# Side-chain changes in a minibinder against a 4Fe-4S ferredoxin-type protein

A site built from short helices and loops confronts a binder with mixed chemistry: nonpolar side chains, charge and exposed backbone lie close together, and any polar group that gets covered needs compensation for the water it loses. That was the problem a 74-residue helical minibinder faced on a 4Fe-4S ferredoxin-type domain-containing protein from Desulfovibrionaceae.

Target sequence: MSRYMIESVPEKCKACRRCEIACIAAHHGLTFKEALKKRDELVARVHVVKSGSVKSPISCRQCENAPCARICPTGALQQDDGIVTMNAQICSGCQLCIMACPYGAISLESIGLPSATSETMAQKSMRSVAVRCDLCKDWMKREGKSVPACVEACPVHARSVVQIG

Starting binder: SMYMARRYIRRFRRRIARLVNNPSLSHDELTREAIRASLELNRLVRHNRRYFNIAEKAISEAMKDVRAAARRRQ

Backbone model:
Amino acid sequence: MSRYMIESVPEKCKACRRCEIACIAAHHGLTFKEALKKRDELVARVHVVKSGSVKSPISCRQCENAPCARICPTGALQQDDGIVTMNAQICSGCQLCIMACPYGAISLESIGLPSATSETMAQKSMRSVAVRCDLCKDWMKREGKSVPACVEACPVHARSVVQIG
Amino acid sequence: SMYMARRYIRRFRRRIARLVNNPSLSHDELTREAIRASLELNRLVRHNRRYFNIAEKAISEAMKDVRAAARRRQ
């Protein structure tokens, strides 16, 4: 199977963070404007990092022999045929993968547990799960898109999908 | 020191071996205890990049064994 990641060109990046907002929108079924309003409570899977004069969006690089998958105690993160996948249903929120990622590409997101027996949101328990870039596979299929949300949103075209295996 | 980090890692490995080899632990109990052991080791070494890197490798190897053992208990 072919492996892909989203590559950044730091020299083009203006640190506008539109990629972050688009990522939030795509993963939560929101418009860009709605995602912008909720950016402090929702987590993007791409993060603009600034170090001195260097600016770059950082996201999962689909590592060969991925440390995040190797360290995951429940198997929520797995690497099969070189592809890293995530099953949020069995994620314990332990954060070992966040520690192991050499790029800081994994974040913790709070989610509510679905409950067929819950009458109110007050009865739901919140839990934390690891999230990372998934190349927008579900969003692209659902919305008929040909490129990930962050790629579509970048006004300076600093991000692109590249094949790495 | 690197000597102390290696002692913490040896203690961690022994703890994982005891968990994996304890047939009384359920799938969930084994997984939970392995997570606990891993987080404790990380806390002891996370302040130093070299110690953390060595510990990370030990935790990754341990989780391979833990996942294999947990699957046999399902």
């Amino acid at each position: 199977m072919s492996r892909y990641m989203i590559e950044s060109v730091p020299e083009k990046c203006k640190a506008c963070r539109r990629c972050e907002i688009a990522c939030i929108a795509a993963h939560h079924g929101l418009t860009f404007k709605e995602a912008l309003k909720k950016r402090d409570e929702l987590v993007a899977r791409v993060h603009v990092v600034k170090s001195g004069s260097v600016k770059s969006p950082i996201s999962c690089r689909q590592c060969e022999n991925a440390p995040c998958a190797r360290i995951c105690p429940t198997g929520a993160l797995q690497q099969d045929d070189g592809i890293v996948t995530m099953n949020a249903q069995i994620c314990s929120g332990c954060q070992l993968c966040i520690m192991a990622c050499p790029y800081g590409a994994i974040s913790l997101e709070s989610i509510g547990l679905p409950s067929a027996t819950s009458e109110t949101m007050a009865q739901k328990s919140m839990r934390s799960v690891a999230v990372r870039c998934d190349l927008c596979k579900d969003w692209m299929k659902r919305e008929g898109k040909s490129v990930p949300a962050c790629v579509e949103a970048c006004p300076v075209h600093a991000r692109s999908v590249v094949q790495i295996g | 020191s690197m000597y102390m980090a290696r002692r913490y890692i040896r203690r961690f490995r022994r703890r994982i071996a005891r968990l994996v080899n304890n047939p009384s632990l359920s799938h969930d109990e084994l997984t939970r205890e392995a997570i606990r052991a891993s987080l404790e080791l990380n806390r002891l070494v996370r302040h130093n990049r070299r110690y953390f890197n060595i510990a990370e490798k030990a935790i990754s190897e341990a989780m391979k064994d833990v996942r294999a053992a947990a699957r046999r208990r399902q």

All structures and binding effects here were computed, and none was measured. The starting design, which could not be placed reliably on the target, served as the current lead until a change improved on it.

## Round 1: S60→D

S60→D, in the binder's third helix, was predicted to be harmful. Neither version settled into a trustworthy binding mode, so contacts could not explain the loss. Serine stayed.

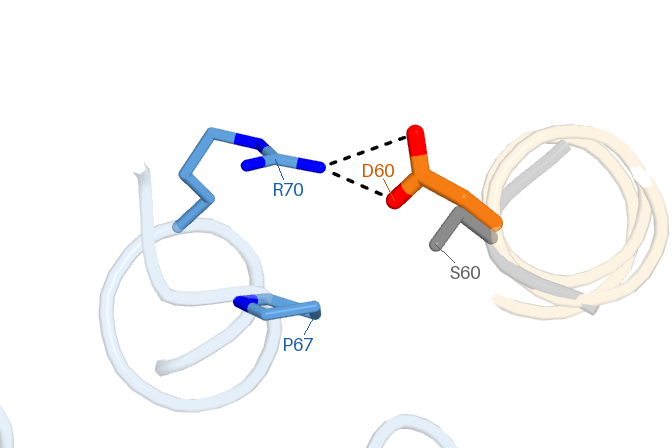
S60→D near target P67 and R70, with the old binder laid onto the new pose, the old side chain gray, the new one orange and target residues blue. Throughout, dashed lines are the polar contacts of just the one model drawn; the text goes by what most predictions agree on, which may be fewer bonds.

## Round 2: M63→Y

Computed binding went down with M63→Y, one turn further along. A flexible thioether became a bulky, rigid ring, but with both complexes uncertain, no particular clash could be blamed. Methionine was retained.

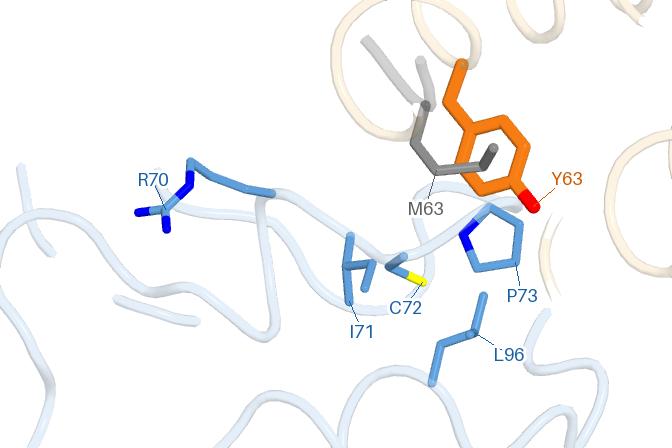
M63→Y with target R70, I71, C72, P73 and L96.

## Round 3: E56→W

E56→W, also in helix 3, was expected to hurt and was dropped. The binder still lacked a dependable placement, which left the cause open. Trading a charge for a large aromatic surface was evidently not enough.

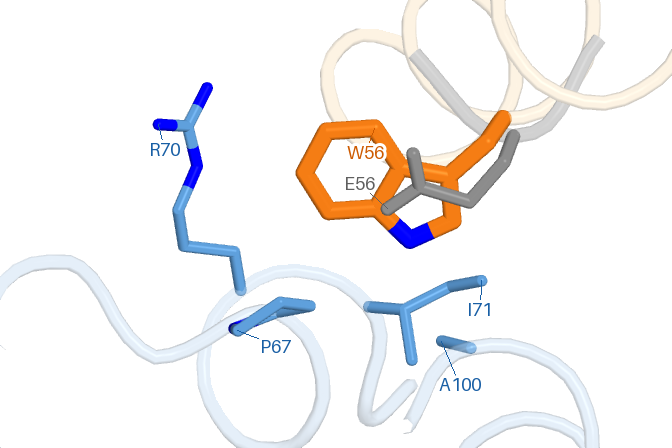
E56→W with target P67, R70, I71 and A100.

## Round 4: S60→I

With S60→I, the binder was predicted to bind more tightly. It now took up a well-defined position, with I60 resting against target R70 and I71. The branched hydrocarbon probably suited both the target isoleucine and the aliphatic stem of the arginine. This variant became the current lead.

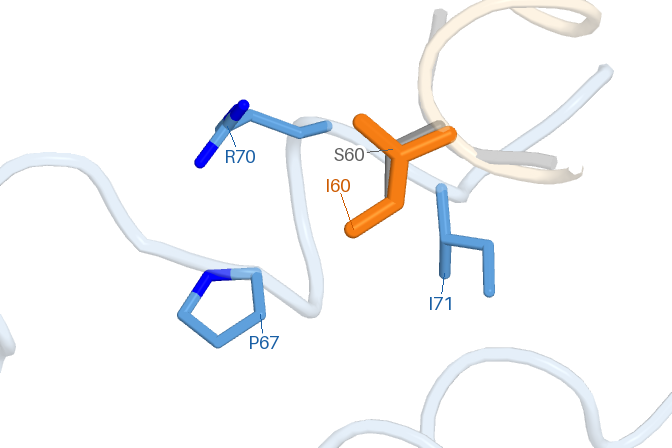
S60→I beside target P67, R70 and I71.

## Round 5: N53→R

N53→R, in helix 3, left computed binding about level. The asparagine had no consistent partner, and the arginine only grazed target A100 and P102. Binder I60 also reached target P67, but these additions made no clear difference, and the change was not kept.

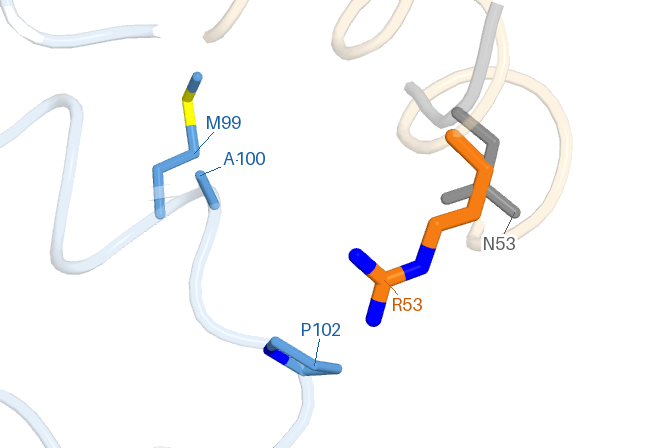
N53→R with target M99, A100 and P102.

## Round 6: S38→Y

S38→Y, in helix 2, was computed to be strongly unfavorable. The small serine had sat against target L96, whereas the tyrosine variant could no longer be placed reliably. A likely reading was that this spot had no room for a ring. S38 remained.

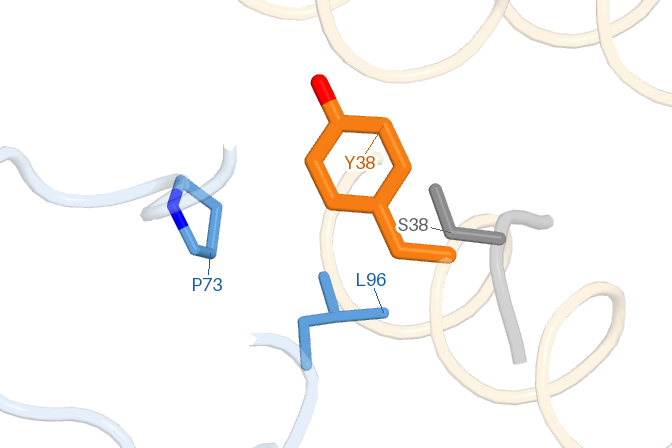
S38→Y near target P73 and L96.

## Round 7: E56→D

Computed binding fell sharply with E56→D. Glutamate had touched target A100, and with aspartate the binding mode became uncertain. Removing a methylene preserves the charge but shortens the nonpolar stem, which may have been the part that suited the alanine. The current lead stood.

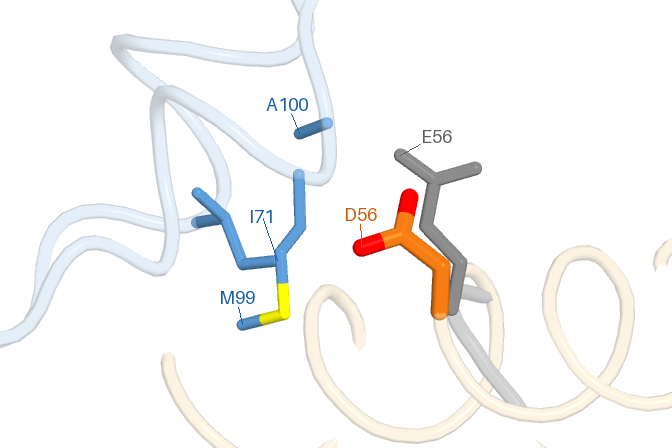
E56→D, with the variant laid onto the earlier design's pose, near target I71, M99 and A100.

## Round 8: K57→E

The charge reversal K57→E, in helix 3, was predicted to be helpful and was carried forward. Neither residue held a persistent contact with the target at this stage, so direct contacts did not explain the gain. A better electrostatic match with the target was one possibility.

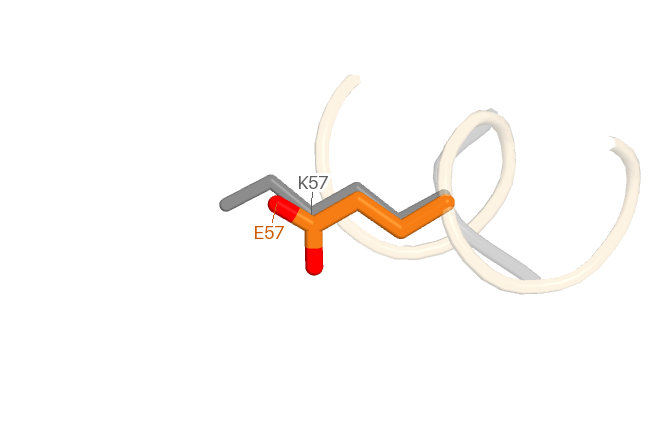
K57→E, with no target residue close enough to be drawn.

## Round 9: E56→I

The E56→I variant was predicted to bind much more tightly. Where glutamate had met only target A100, isoleucine lay against both M99 and A100, and binder I60 gained contact with target P67.

Taken with the tryptophan and aspartate results on earlier backgrounds, this suggested a preference for a medium-sized nonpolar side chain, which could cover methionine and alanine without burying a charge. I56 joined I60 and E57 in the current lead.

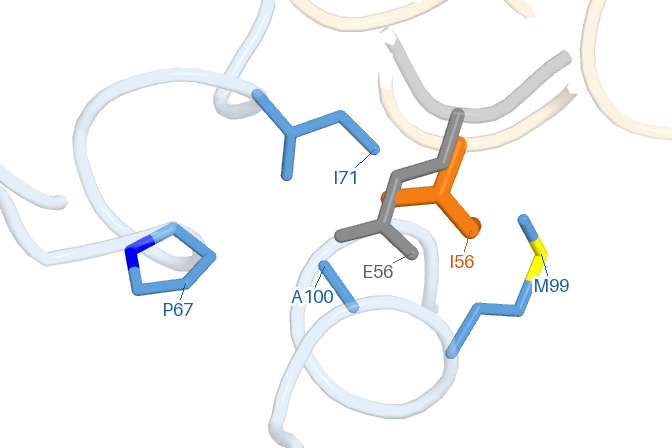
E56→I with target P67, I71, M99 and A100.

## Round 10: I60→S

The reversion I60→S was predicted to be harmless, though no improvement. Serine still touched target R70 and I71 but lost P67. Elsewhere, binder I56 picked up target I71, while binder L39 let go of target L96.

The contrast with round 4 suggested that the interface depended less on isoleucine at 60 once I56 and E57 were present. The current lead kept I60.

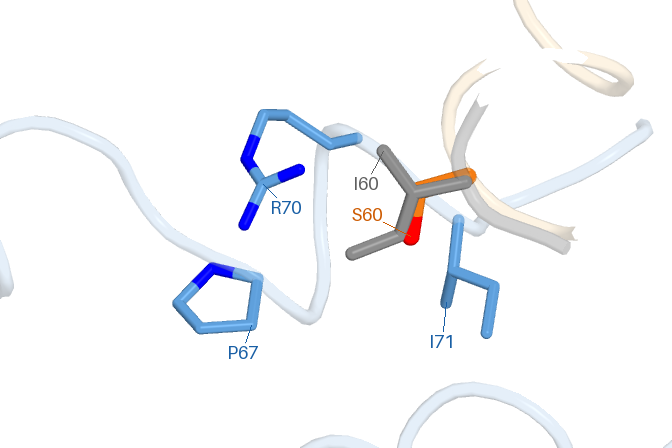
I60→S beside target P67, R70 and I71.

## Round 11: N53→R

On the updated background, N53→R was computed to be neutral. Neither side chain engaged the target consistently, although binder I56 added a contact with target I71. Position 53 appeared too peripheral to matter much, and asparagine stayed.

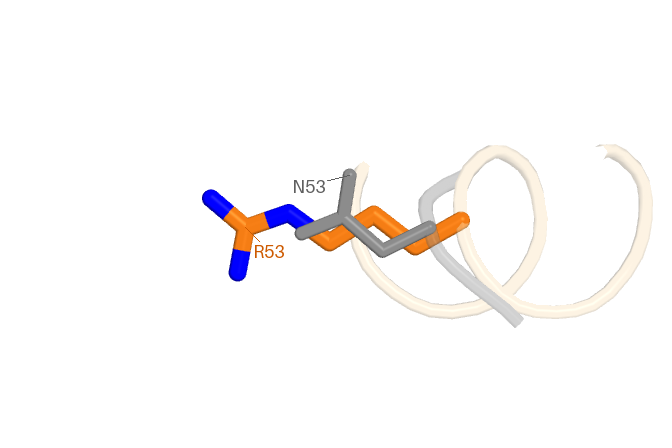
N53→R, with no target residue near enough to show.

## Round 12: N42→L

Computed binding went up with N42→L, in helix 2. Both residues contacted target M99, but leucine offered a hydrocarbon surface in place of a polar amide, plausibly a better partner for methionine. Binder L39 also gained target M99, and binder I56 gained target I71, so the benefit may have spread across both helices. L42 entered the current lead.

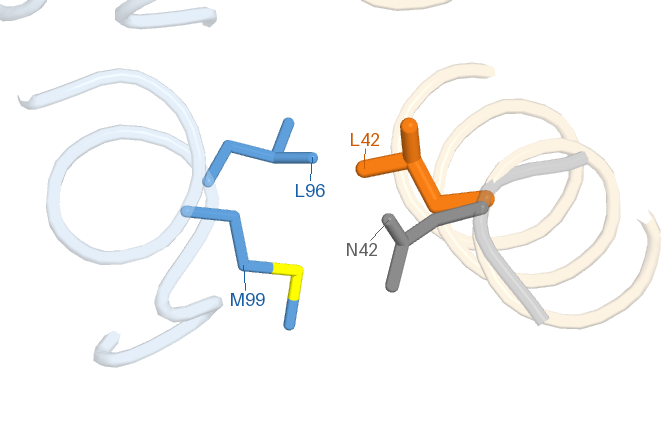
N42→L with target L96 and M99.

## Round 13: I60→Q

With I60→Q, the design was predicted to bind far more weakly. Isoleucine had spanned target P67, R70 and I71. Glutamine touched and hydrogen-bonded to R70 but gave up P67 and I71.

Since serine had been tolerated in round 10, lost hydrophobicity was probably not the whole story. Serine had preserved the I71 contact, and a longer polar side chain may have been costlier to accommodate. I60 was retained.

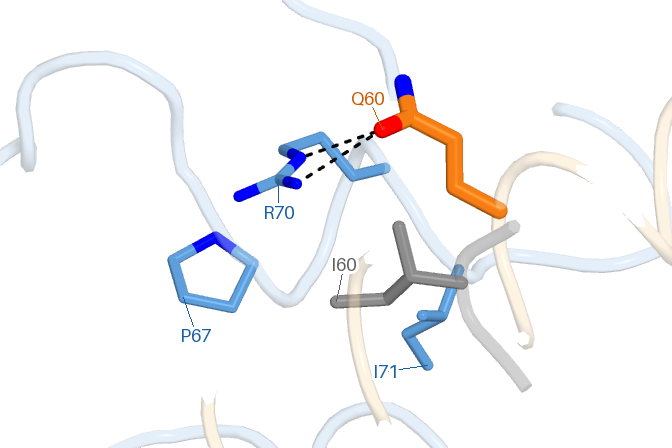
I60→Q beside target P67, R70 and I71.

## Round 14: M63→I

M63→I made little difference to predicted binding. Isoleucine covered target I71 and P73 just as methionine had. Either nonpolar chain seemed adequate, in contrast to the larger tyrosine tried on the starting design. The current lead kept M63.

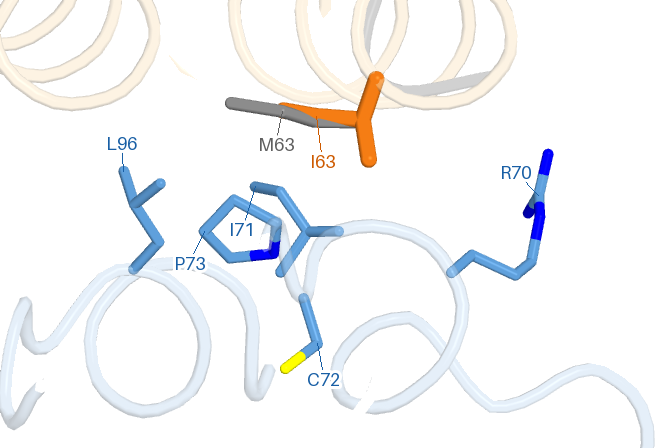
M63→I with target R70, I71, C72, P73 and L96.

## Round 15: R67→Y

R67→Y, late in helix 3, was expected to hurt. The binder's arginine had hydrogen-bonded to the backbone of target R70 and C72 while leaning on P73. Tyrosine lay against target T74 and G75 instead. A guanidinium group can donate to several backbone carbonyls at once, and the ring's new contacts apparently did not repay that loss. Arginine stayed.

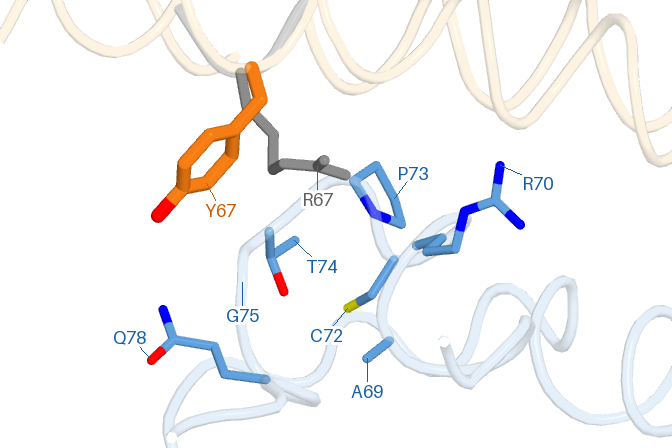
R67→Y with target A69, R70, C72, P73, T74, G75 and Q78.

## Round 16: F52→Y

Computed binding held roughly steady with F52→Y, in helix 3. Phenylalanine's nonpolar contact with target M99 gave way to a hydrogen bond to that residue's backbone. The exchange seemed about even and was not adopted.

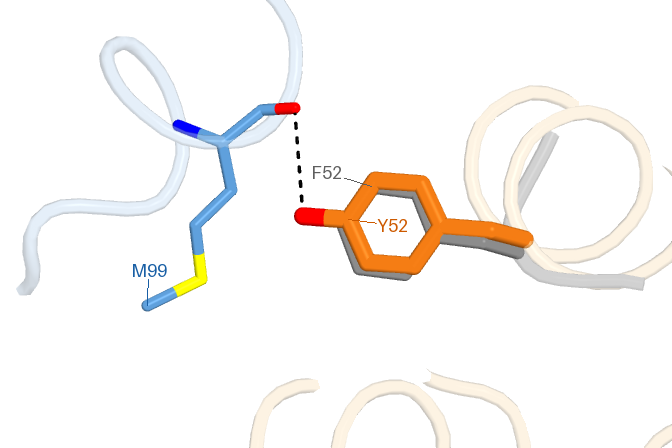
F52→Y next to target M99.

## Round 17: F52→W

F52→W was predicted to be neither helpful nor harmful. Tryptophan maintained contact with target M99 and added a hydrogen bond to its backbone. That bond may simply have replaced one to water, leaving little net gain. F52 remained.

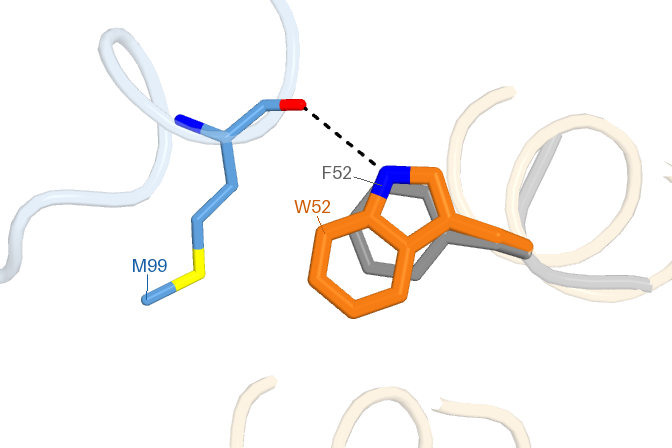
F52→W next to target M99.

## Round 18: I35→W

I35→W, in helix 2, was computed to be highly unfavorable. Isoleucine had fitted against the target loop residues P73 and C94, while the tryptophan variant had no reliable placement. The indole was probably too large to sit against these loops, and the change was discarded.

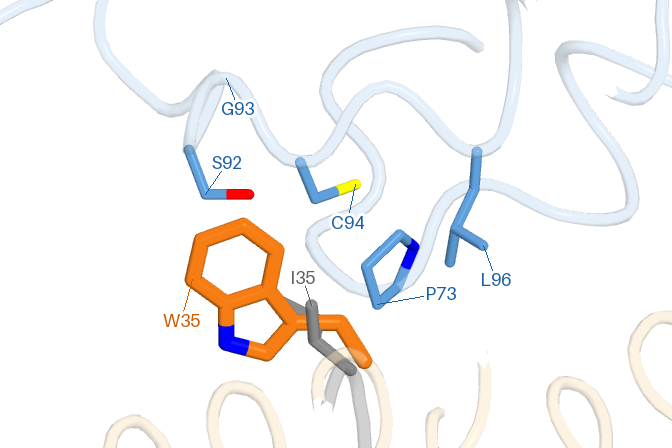
I35→W with target P73, S92, G93, C94 and L96.

## The design with N42→L, E56→I, K57→E and S60→I

The best design in the series was the current lead from round 12. It was predicted to bind much more tightly than the start, with a confidently modelled interface. In that complex, binder E57 formed a salt bridge with target R70, a possible reason for the round 8 gain, although the pairing had not been evident then.

Final binder: SMYMARRYIRRFRRRIARLVNNPSLSHDELTREAIRASLELLRLVRHNRRYFNIAIEAIIEAMKDVRAAARRRQ

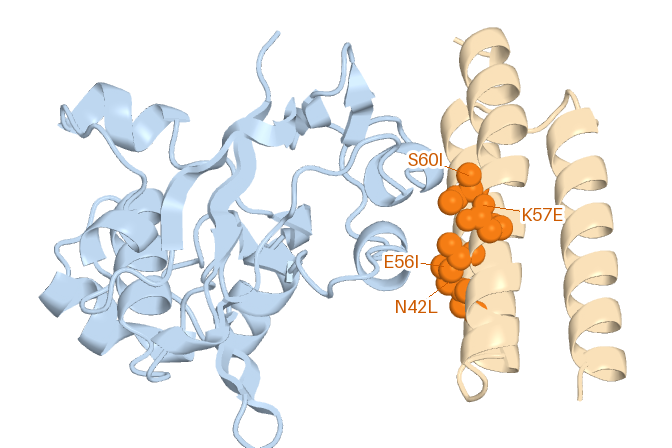
The whole final complex, with the target pale blue, the binder pale orange and the side chains that differ from the start as orange spheres.

## What this target wants from a binder

The predictions favored medium-sized aliphatic side chains from helices 2 and 3 over the target's nonpolar surface. Isoleucine at binder position 56, beside target I71 and A100, gave the largest predicted gain. Leucine at 42 suited target M99, and isoleucine at 60 covered target P67, R70 and I71, although serine could stand in on an improved background. Binder L39 and I59 added nonpolar contacts but were never varied.

Around that core, the predictions favored arginine at binder position 67 for the target's backbone, glutamate at 57 near target R70, and keeping the compact I35 and S38. Position 52 accepted F, Y or W, position 63 accepted M or I, and position 53 was indifferent between N and R.

The changes they argued against were large aromatics at 35 and 38, tyrosine at 67, an acid at 56 and glutamine at 60. Aspartate at 60, tryptophan at 56 and tyrosine at 63 were also disfavored, though they were tried only on the poorly placed starting design. An added hydrogen bond did not by itself raise computed binding at either 52 or 60.